Biochemist: One aspartate stands out on this target, an ArsR family transcriptional regulator from Hyphomonadaceae. It sits beside a greasy patch, and three CDR2 side chains of the starting nanobody hydrogen-bond to it. These are the two chains, each numbered sequentially.

Target sequence: MNDEIASSAFAALGHPNRIRVLRMLVRAGPDGLTVTSLRERLGVPATTFAHHLKALAEAKLVIQDKRGRELYSTANYPLIRDLASFLMVECCVDSACPPQIMETEKNLS

Starting nanobody: QVQLQESGGGLVQAGGSLRLSCAVSGITDSKSPNYWYRQAPGKQRELVAIIMWYGSLYYADSAKGRFTISRDNTKNTVYLQMDNLKPEDTAVYYCNAVDNSIRYWGQGTQVTVSS

Predicted starting complex, target first:
């Protein structure tokens, strides 16, 4: 993971609806959700939803899997895990770190 | 078009080793992760290992410490080295790739581990 990969992914999350979509997919687990189910849950116009989903897919946060006639979206869990870890790696190495921050970094690894 | 061809499966005794290969062609996205899945008779397909395009590796608990995923970019081939094999590792093993955010599956290779 490097700064350019992380920056691109975080920029795609710079919108409330894109965060909501990604969180819905994270909660759905590895089977994911259909595009139709995601759009209905988000409750925005179809063109707006399509733009948000495309932005997430281009940032590699969402992977799409064709199952019969249906297109499913799933969260890219390894990327999401690596992004969270990337932010917390070397927590407070230049100073003393509070114990609570150290506990959080340990749980993310 | 994306094509995936697994090979290297077969019959092996418990404690033995196998190396699976997956020849990958037609990928146009340089940011393409690769996966190994397996499916035992009567069970759901389960994740075994992932290699991200930036080098990070991930293993299911059942594979950790025994299996190694790797990729040879000059041969466009993904490998799964399986050591200390157990009868419960018996399954059809599938490789898979993601190209332009779309997941593609291979046809699978049978691995059978006898006691």
């Amino acid at each position: 993971m490097n700064d350019e990969i992380a920056s691109s992914a975080f920029a795609a999350l710079g919108h409330p609806n894109r965060i909501r979509v990604l969180r819905m997919l994270v909660r759905a687990g590895p089977d994911g959700l259909t595009v139709t189910s995601l759009r209905e849950r988000l409750g925005v116009p179809a063109t707006t939803f399509a733009h948000h989903l495309k932005a997430l897919a281009e940032a590699k946060l969402v992977i799409q899997d064709k199952r019969g006639r249906e297109l499913y979206s799933t969260a890219n869990y390894p990327l999401i895990r690596d992004l969270a870890s990337f932010l917390m790696v070397e927590c407070c190495v230049d100073s003393a770190c509070p114990p609570q921050i150290m506990e959080t970094e340990k749980n993310l690894s | 078009q994306v094509q995936l061809q697994e090979s290297g499966g077969g019959l092996v005794q418990a404690g033995g080793s196998l190396r699976l290969s997956c020849a990958v062609s037609g990928i146009t996205d340089s940011k393409s992760p690769n996966y190994w899945y397996r499916q035992a008779p009567g069970k759901q397909r389960e994740l075994v290992a992932i290699i991200m395009w930036y080098g990070s590796l991930y293993y299911a608990d059942s594979a950790k410490g025994r299996f190694t995923i790797s990729r040879d970019n000059t041969k466009n081939t993904v490998y799964l080295q399986m050591d200390n094999l157990k009868p419960e590792d018996t399954a059809v093993y599938y490789c898979n790739a993601v190209d332009n955010s779309i997941r593609y599956w291979g046809q699978g290779t049978q691995v059978t581990v006898s006691s």

Structural biologist: That residue is the target's Asp82, and the binder's Tyr54, Ser56 and Tyr58 all reach it. Tyr54 also lies against the target's Met1, Ile5 and Leu79. Elsewhere, the binder's Asp29 forms a salt bridge with the target's Lys60, and CDR3 runs along Ile63, Gln64 and Asp65. Every structure here, and every verdict on binding, is a computer's prediction and not a laboratory measurement.

Biochemist: Start in CDR1 with P33M. Keep, cut, or indifferent?

Structural biologist: Keep; binding is predicted to improve. Pro33 has no lasting contact with the target, while Met33 lightly reaches the target's Ile63 and Asn76. The binder's Trp53 also gains contact with Leu79. A longer, flexible nonpolar side chain probably helps fill this spot. The best design so far now carries Met33.

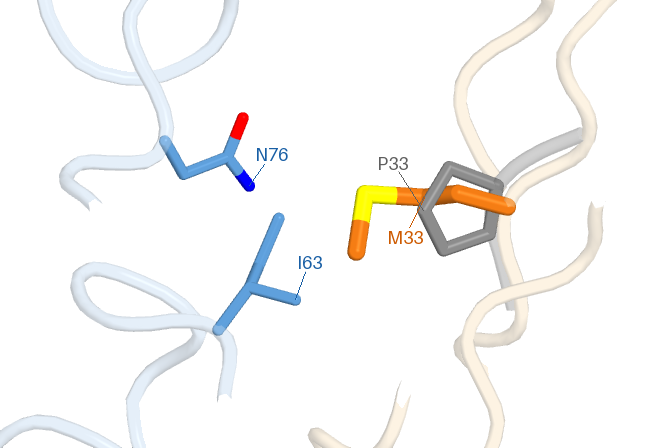
Close-up of P33M, with the old side chain in gray, the new one in orange, and the target's Ile63 and Asn76 in blue. Throughout, dashed lines are the polar contacts of just the one model drawn; the text counts only contacts that most of the models share.

Biochemist: Is the binder improved by Y58F in CDR2 together with S101T in CDR3?

Structural biologist: It appears not; predicted binding worsens. Phe58 loses Tyr58's hydrogen bond to Asp82 and its contact with Pro78. Thr101 still touches Ala57 and keeps the backbone pairing with Gln64, but Ser101's side-chain bond to Ala57's backbone is gone. The binder's Lys31 also loses Lys60. This round can't say which mutation matters more, and Met33 alone stays the best design so far.

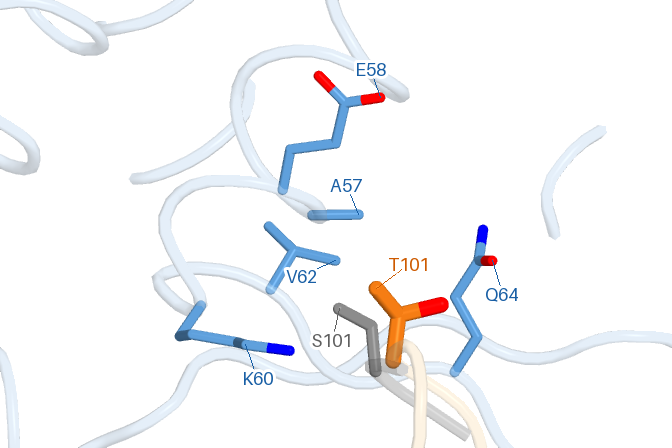
Close-up of S101T, with the target's Ala57, Glu58, Lys60, Val62 and Gln64.

Biochemist: Then take Y58F by itself. Would that variant outcompete the best design so far?

Structural biologist: Plausibly not; the predictions have them evenly matched. The hydrogen bond to Asp82 goes, but Phe58 rests against Pro78, Arg81 and Asp82. The ring's nonpolar contact probably makes up for the missing hydroxyl. That points to S101T as the harmful half of the previous pair. Tyr58 stays.

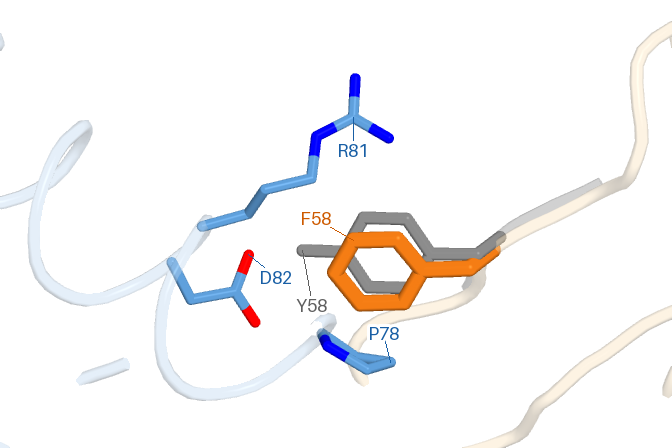
Close-up of Y58F, with the target's Pro78, Arg81 and Asp82.

Biochemist: True or false: relative to the best design so far, Y54W plus Y58F favors binding to the target.

Structural biologist: False; the pair is predicted to disfavor binding, and by a wide margin. Tyr54 normally touches Met1, Ile5, Leu79 and Asp82, and hydrogen-bonds to that aspartate. With Trp54 the model settles on no reliable arrangement, so there are no new contacts to read. Since Y58F alone is neutral, suspicion falls on Y54W; tryptophan's bulk may not fit. The pair is dropped.

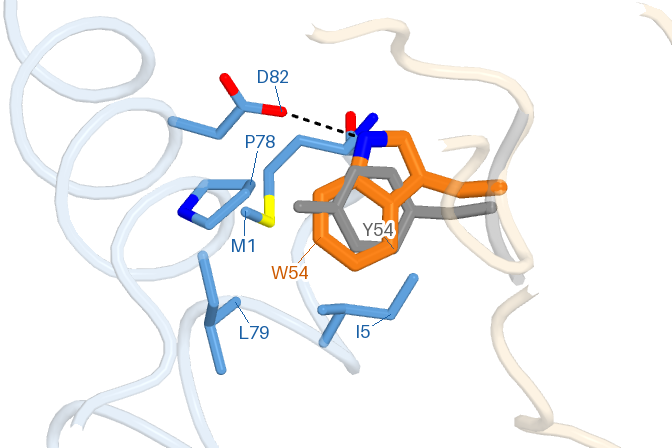
Close-up of Y54W, with the target's Met1, Ile5, Pro78, Leu79 and Asp82.

Biochemist: Is Y58V likely to hurt the interaction with the target?

Structural biologist: No, the interaction probably stays the same, as far as the predictions show. Val58 gives up the hydrogen bond to Asp82 but still covers Pro78. As with phenylalanine, a nonpolar side chain seems to be enough here. With no gain, Tyr58 remains.

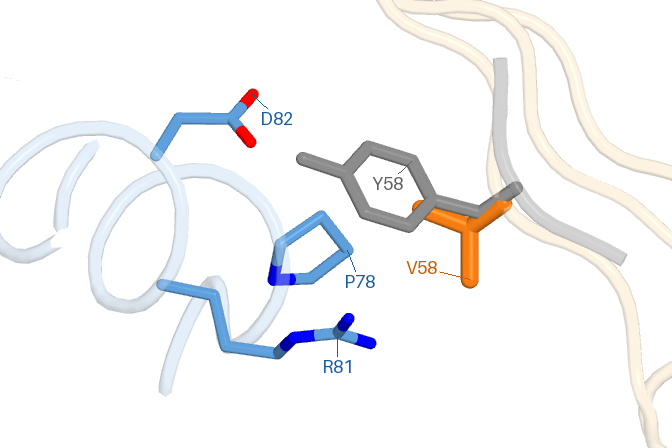
Close-up of Y58V, with the target's Pro78, Arg81 and Asp82.

Biochemist: What's the binding outcome of M33Y in CDR1 with W53Y in CDR2?

Structural biologist: A reduction, by prediction. Tyr33 gains a hydrogen bond to Asn76, but Tyr53 gives up Trp53's contacts with Lys60 and Leu79 and touches Ile5 instead. The smaller ring may cover less of the target, though the two mutations aren't separated. Met33 and Trp53 stay.

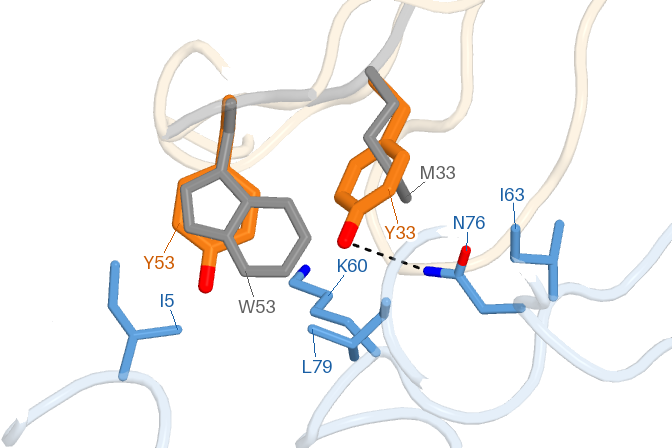
Close-up of W53Y and M33Y, with the target's Ile5, Lys60, Ile63, Asn76 and Leu79.

Biochemist: Give me a call on Y54F in CDR2 with N100Y in CDR3: keep, cut, or indifferent?

Structural biologist: Cut; binding is predicted to be far worse. Phe54 has no hydroxyl with which to keep Tyr54's hydrogen bond to Asp82. Asn100 makes only slight contact with Lys60, and Tyr100 is much larger. Again the model finds no trustworthy pose, so the contacts can't explain the drop or divide the blame. Neither mutation is carried forward.

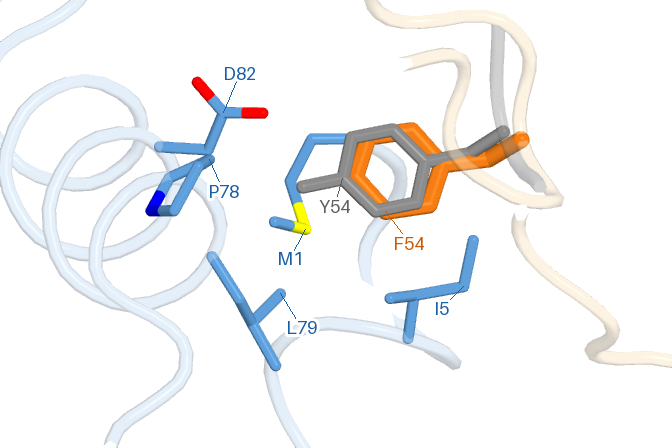
Close-up of Y54F, with the target's Met1, Ile5, Pro78, Leu79 and Asp82.

Biochemist: Is the binder improved by M52I in CDR2 with S101T in CDR3?

Structural biologist: It appears not; predicted binding worsens. Ile52 keeps Pro78 but loses Leu79, and Trp53 loses Leu79 as well. Thr101 again lacks the bond to Ala57's backbone. S101T already looks suspect, so the share due to M52I is unclear. Met52 and Ser101 stay.

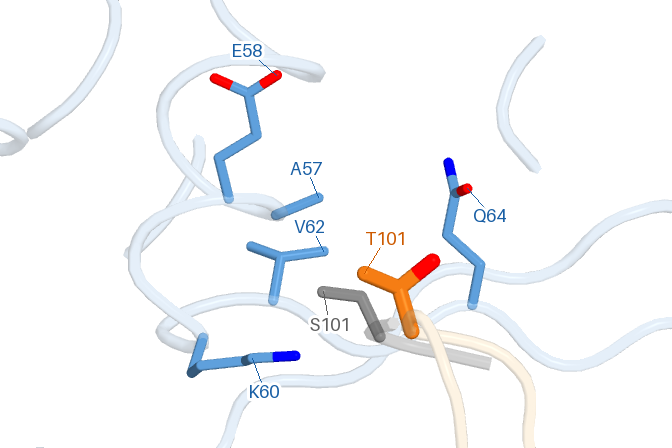
Close-up of S101T, paired with M52I, with the target's Ala57, Glu58, Lys60, Val62 and Gln64.

Biochemist: Would a variant with K31W in CDR1 and N100Q in CDR3 outcompete the best design so far?

Structural biologist: Plausibly not; they look evenly matched in the predictions. Trp31 keeps Lys31's contact with Lys60 and adds Ile5, while Gln100 loses Asn100's faint touch on Lys60. An aromatic ring can sit against a lysine, which may be why the swap is tolerated. The best design so far is unchanged.

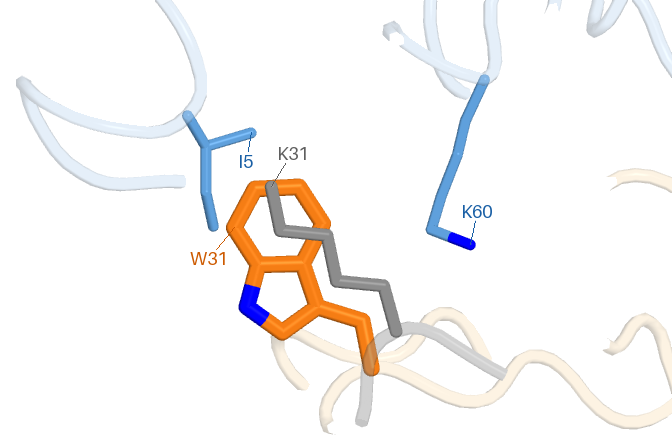
Close-up of K31W, with the target's Ile5 and Lys60.

Biochemist: True or false: S56E in CDR2 plus I102S in CDR3 favors binding.

Structural biologist: False; the pair is predicted to disfavor it. Ser56 hydrogen-bonds to Asp82, whereas Glu56 only grazes it, and two negative charges should repel. Ser102 is smaller than Ile102 and loses most of its contact with Gln64. Either change could contribute, and both are dropped.

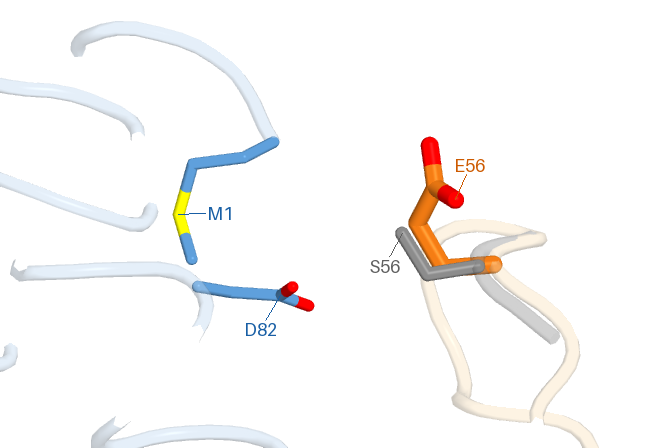
Close-up of S56E, with the target's Met1 and Asp82.

Biochemist: Is S101H likely to hurt the interaction?

Structural biologist: No, it probably stays the same, going by the predictions. His101 loses the side-chain bond to Ala57's backbone, just as Thr101 does, but it keeps Ala57, adds side-chain contact with Gln64 and preserves the backbone pairing there. The larger ring's extra contact may compensate. So losing that one bond can't by itself explain threonine's poor showing. Ser101 stays.

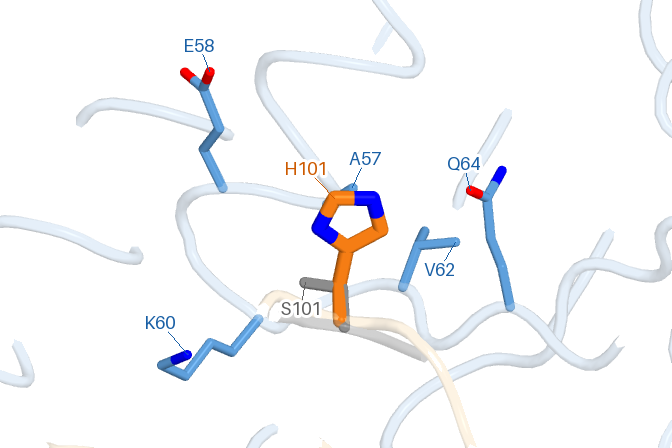
Close-up of S101H, with the target's Ala57, Glu58, Lys60, Val62 and Gln64.

Biochemist: What's the binding outcome of D29S with M33I, both in CDR1?

Structural biologist: A reduction, again by prediction. Ser29 has no charge, so the salt bridge from Asp29 to Lys60 disappears. Ile33 now touches Lys60, and the binder's Arg103 gains a salt bridge with Asp65. Against that, Lys31 loses Lys60, and Ser101 loses Ala57 contact and its backbone pairing with Gln64. The two mutations can't be separated, and neither is kept.

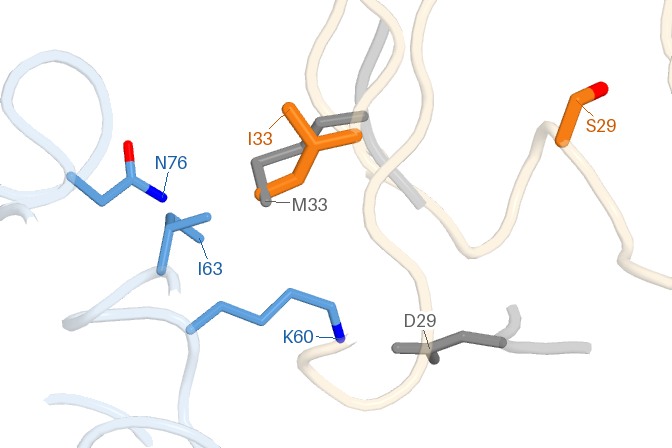
Close-up of M33I and D29S, with the target's Lys60, Ile63 and Asn76.

Biochemist: Keep, cut, or indifferent on M52E with Y58F, both in CDR2?

Structural biologist: Keep; binding is predicted to improve. Glu52 gives up Leu79 but holds Pro78 and gains a hydrogen bond to Asn76. Phe58 covers Tyr77 and Pro78, and Ser56 picks up a bond to Arg81. Y58F alone is neutral on this same background, so M52E probably drives the gain, with a polar partner in Asn76. The best design so far now has Met33, Glu52 and Phe58.

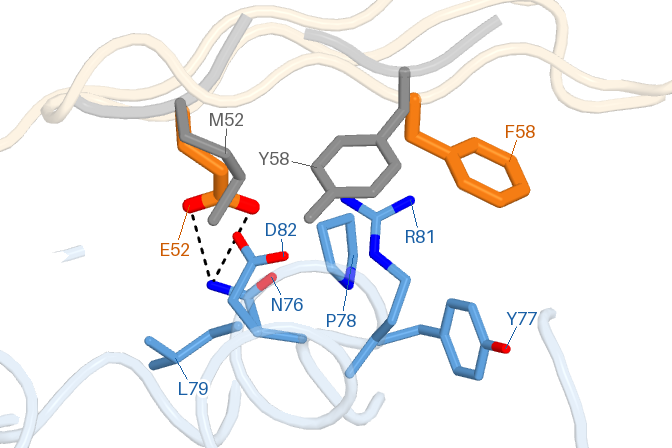
Close-up of M52E and Y58F, with the target's Asn76, Tyr77, Pro78, Leu79, Arg81 and Asp82.

Biochemist: Is that design improved by I102K in CDR3?

Structural biologist: It appears not; predicted binding worsens. Ile102 rests firmly against Gln64, and Lys102 scarcely meets it. A charged side chain probably gains little from a neutral glutamine. Ile102 stays.

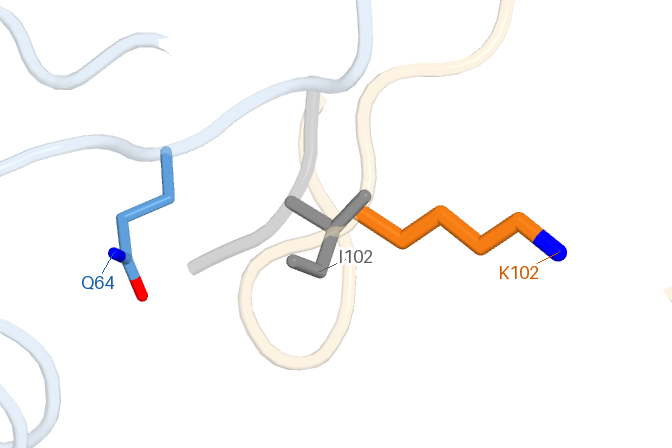
Close-up of I102K, with the target's Gln64.

Biochemist: Would a variant with Y35E in CDR1 and I102L in CDR3 outcompete the best design so far?

Structural biologist: Yes, plausibly it would, on the predictions. Glu35 loses Tyr35's slight contact with Ile63 and Asn76, and Leu102 keeps Ile102's contact with Gln64. Arg103 gains a hydrogen bond to Thr74, while Met33 loses Lys60. These contacts don't clearly explain the gain or show which mutation earns it. Both are carried forward.

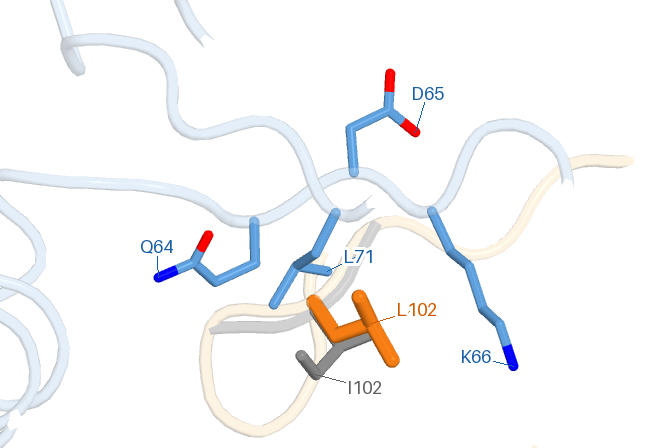
Close-up of I102L, with the target's Gln64, Asp65, Lys66 and Leu71.

Biochemist: True or false: M33F in CDR1 plus F58L in CDR2 favors binding.

Structural biologist: True, as a prediction. Phe33 keeps Met33's contact with Ile63. Leu58 holds Pro78 and also touches Tyr77, and Arg103 gains a salt bridge with Asp65. Both new side chains remain nonpolar, which seems to suit their neighbors, but the credit can't be divided. Both are kept.

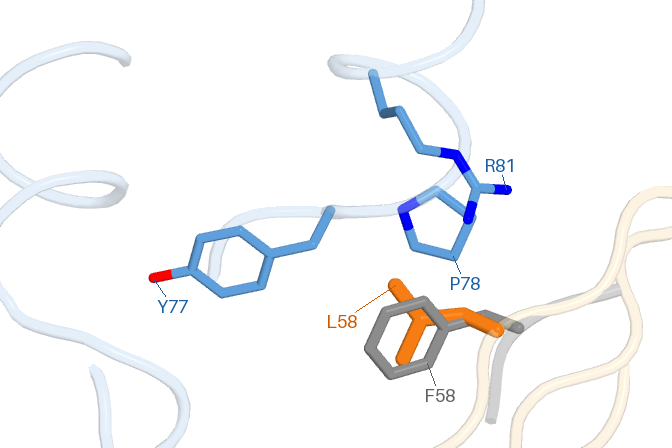
Close-up of F58L, with the target's Tyr77, Pro78 and Arg81.

Biochemist: Which design stands as the overall best, and how does it differ from the start?

Structural biologist: This one, carrying P33F, Y35E, M52E, Y58L and I102L. It is predicted to bind far better than the start.

Final nanobody: QVQLQESGGGLVQAGGSLRLSCAVSGITDSKSFNEWYRQAPGKQRELVAIIEWYGSLLYADSAKGRFTISRDNTKNTVYLQMDNLKPEDTAVYYCNAVDNSLRYWGQGTQVTVSS

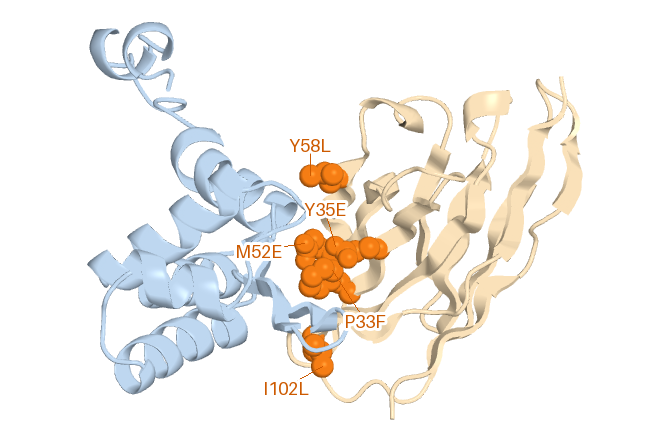
The whole final complex, with the target in pale blue, the binder in pale orange, and the side chains that differ from the start as orange spheres.

Biochemist: So what does this target want from a binder?

Structural biologist: The predictions favor keeping Tyr54, which meets both the greasy patch and Asp82; both rounds that replace it collapse, though each includes a second mutation. Position 58 wants a nonpolar side chain over Pro78, and the hydroxyl is dispensable. Position 52 seems to favor glutamate, which can bond to Asn76 while still touching Pro78.

Position 33 favors methionine or phenylalanine near Ile63; tyrosine and isoleucine appear only in losing pairs. Position 102 suits a nonpolar side chain against Gln64, and lysine is a poor choice. At 101, serine is safe, histidine is tolerated, and threonine is best avoided. Keeping Asp29 opposite Lys60, Trp53 across Ile5, Lys60 and Leu79, and Ser56 near Asp82 also looks prudent, though the evidence there comes from paired mutations. Arg103 is never mutated, but its charge suits Asp65. Above all, avoid placing another negative charge against Asp82.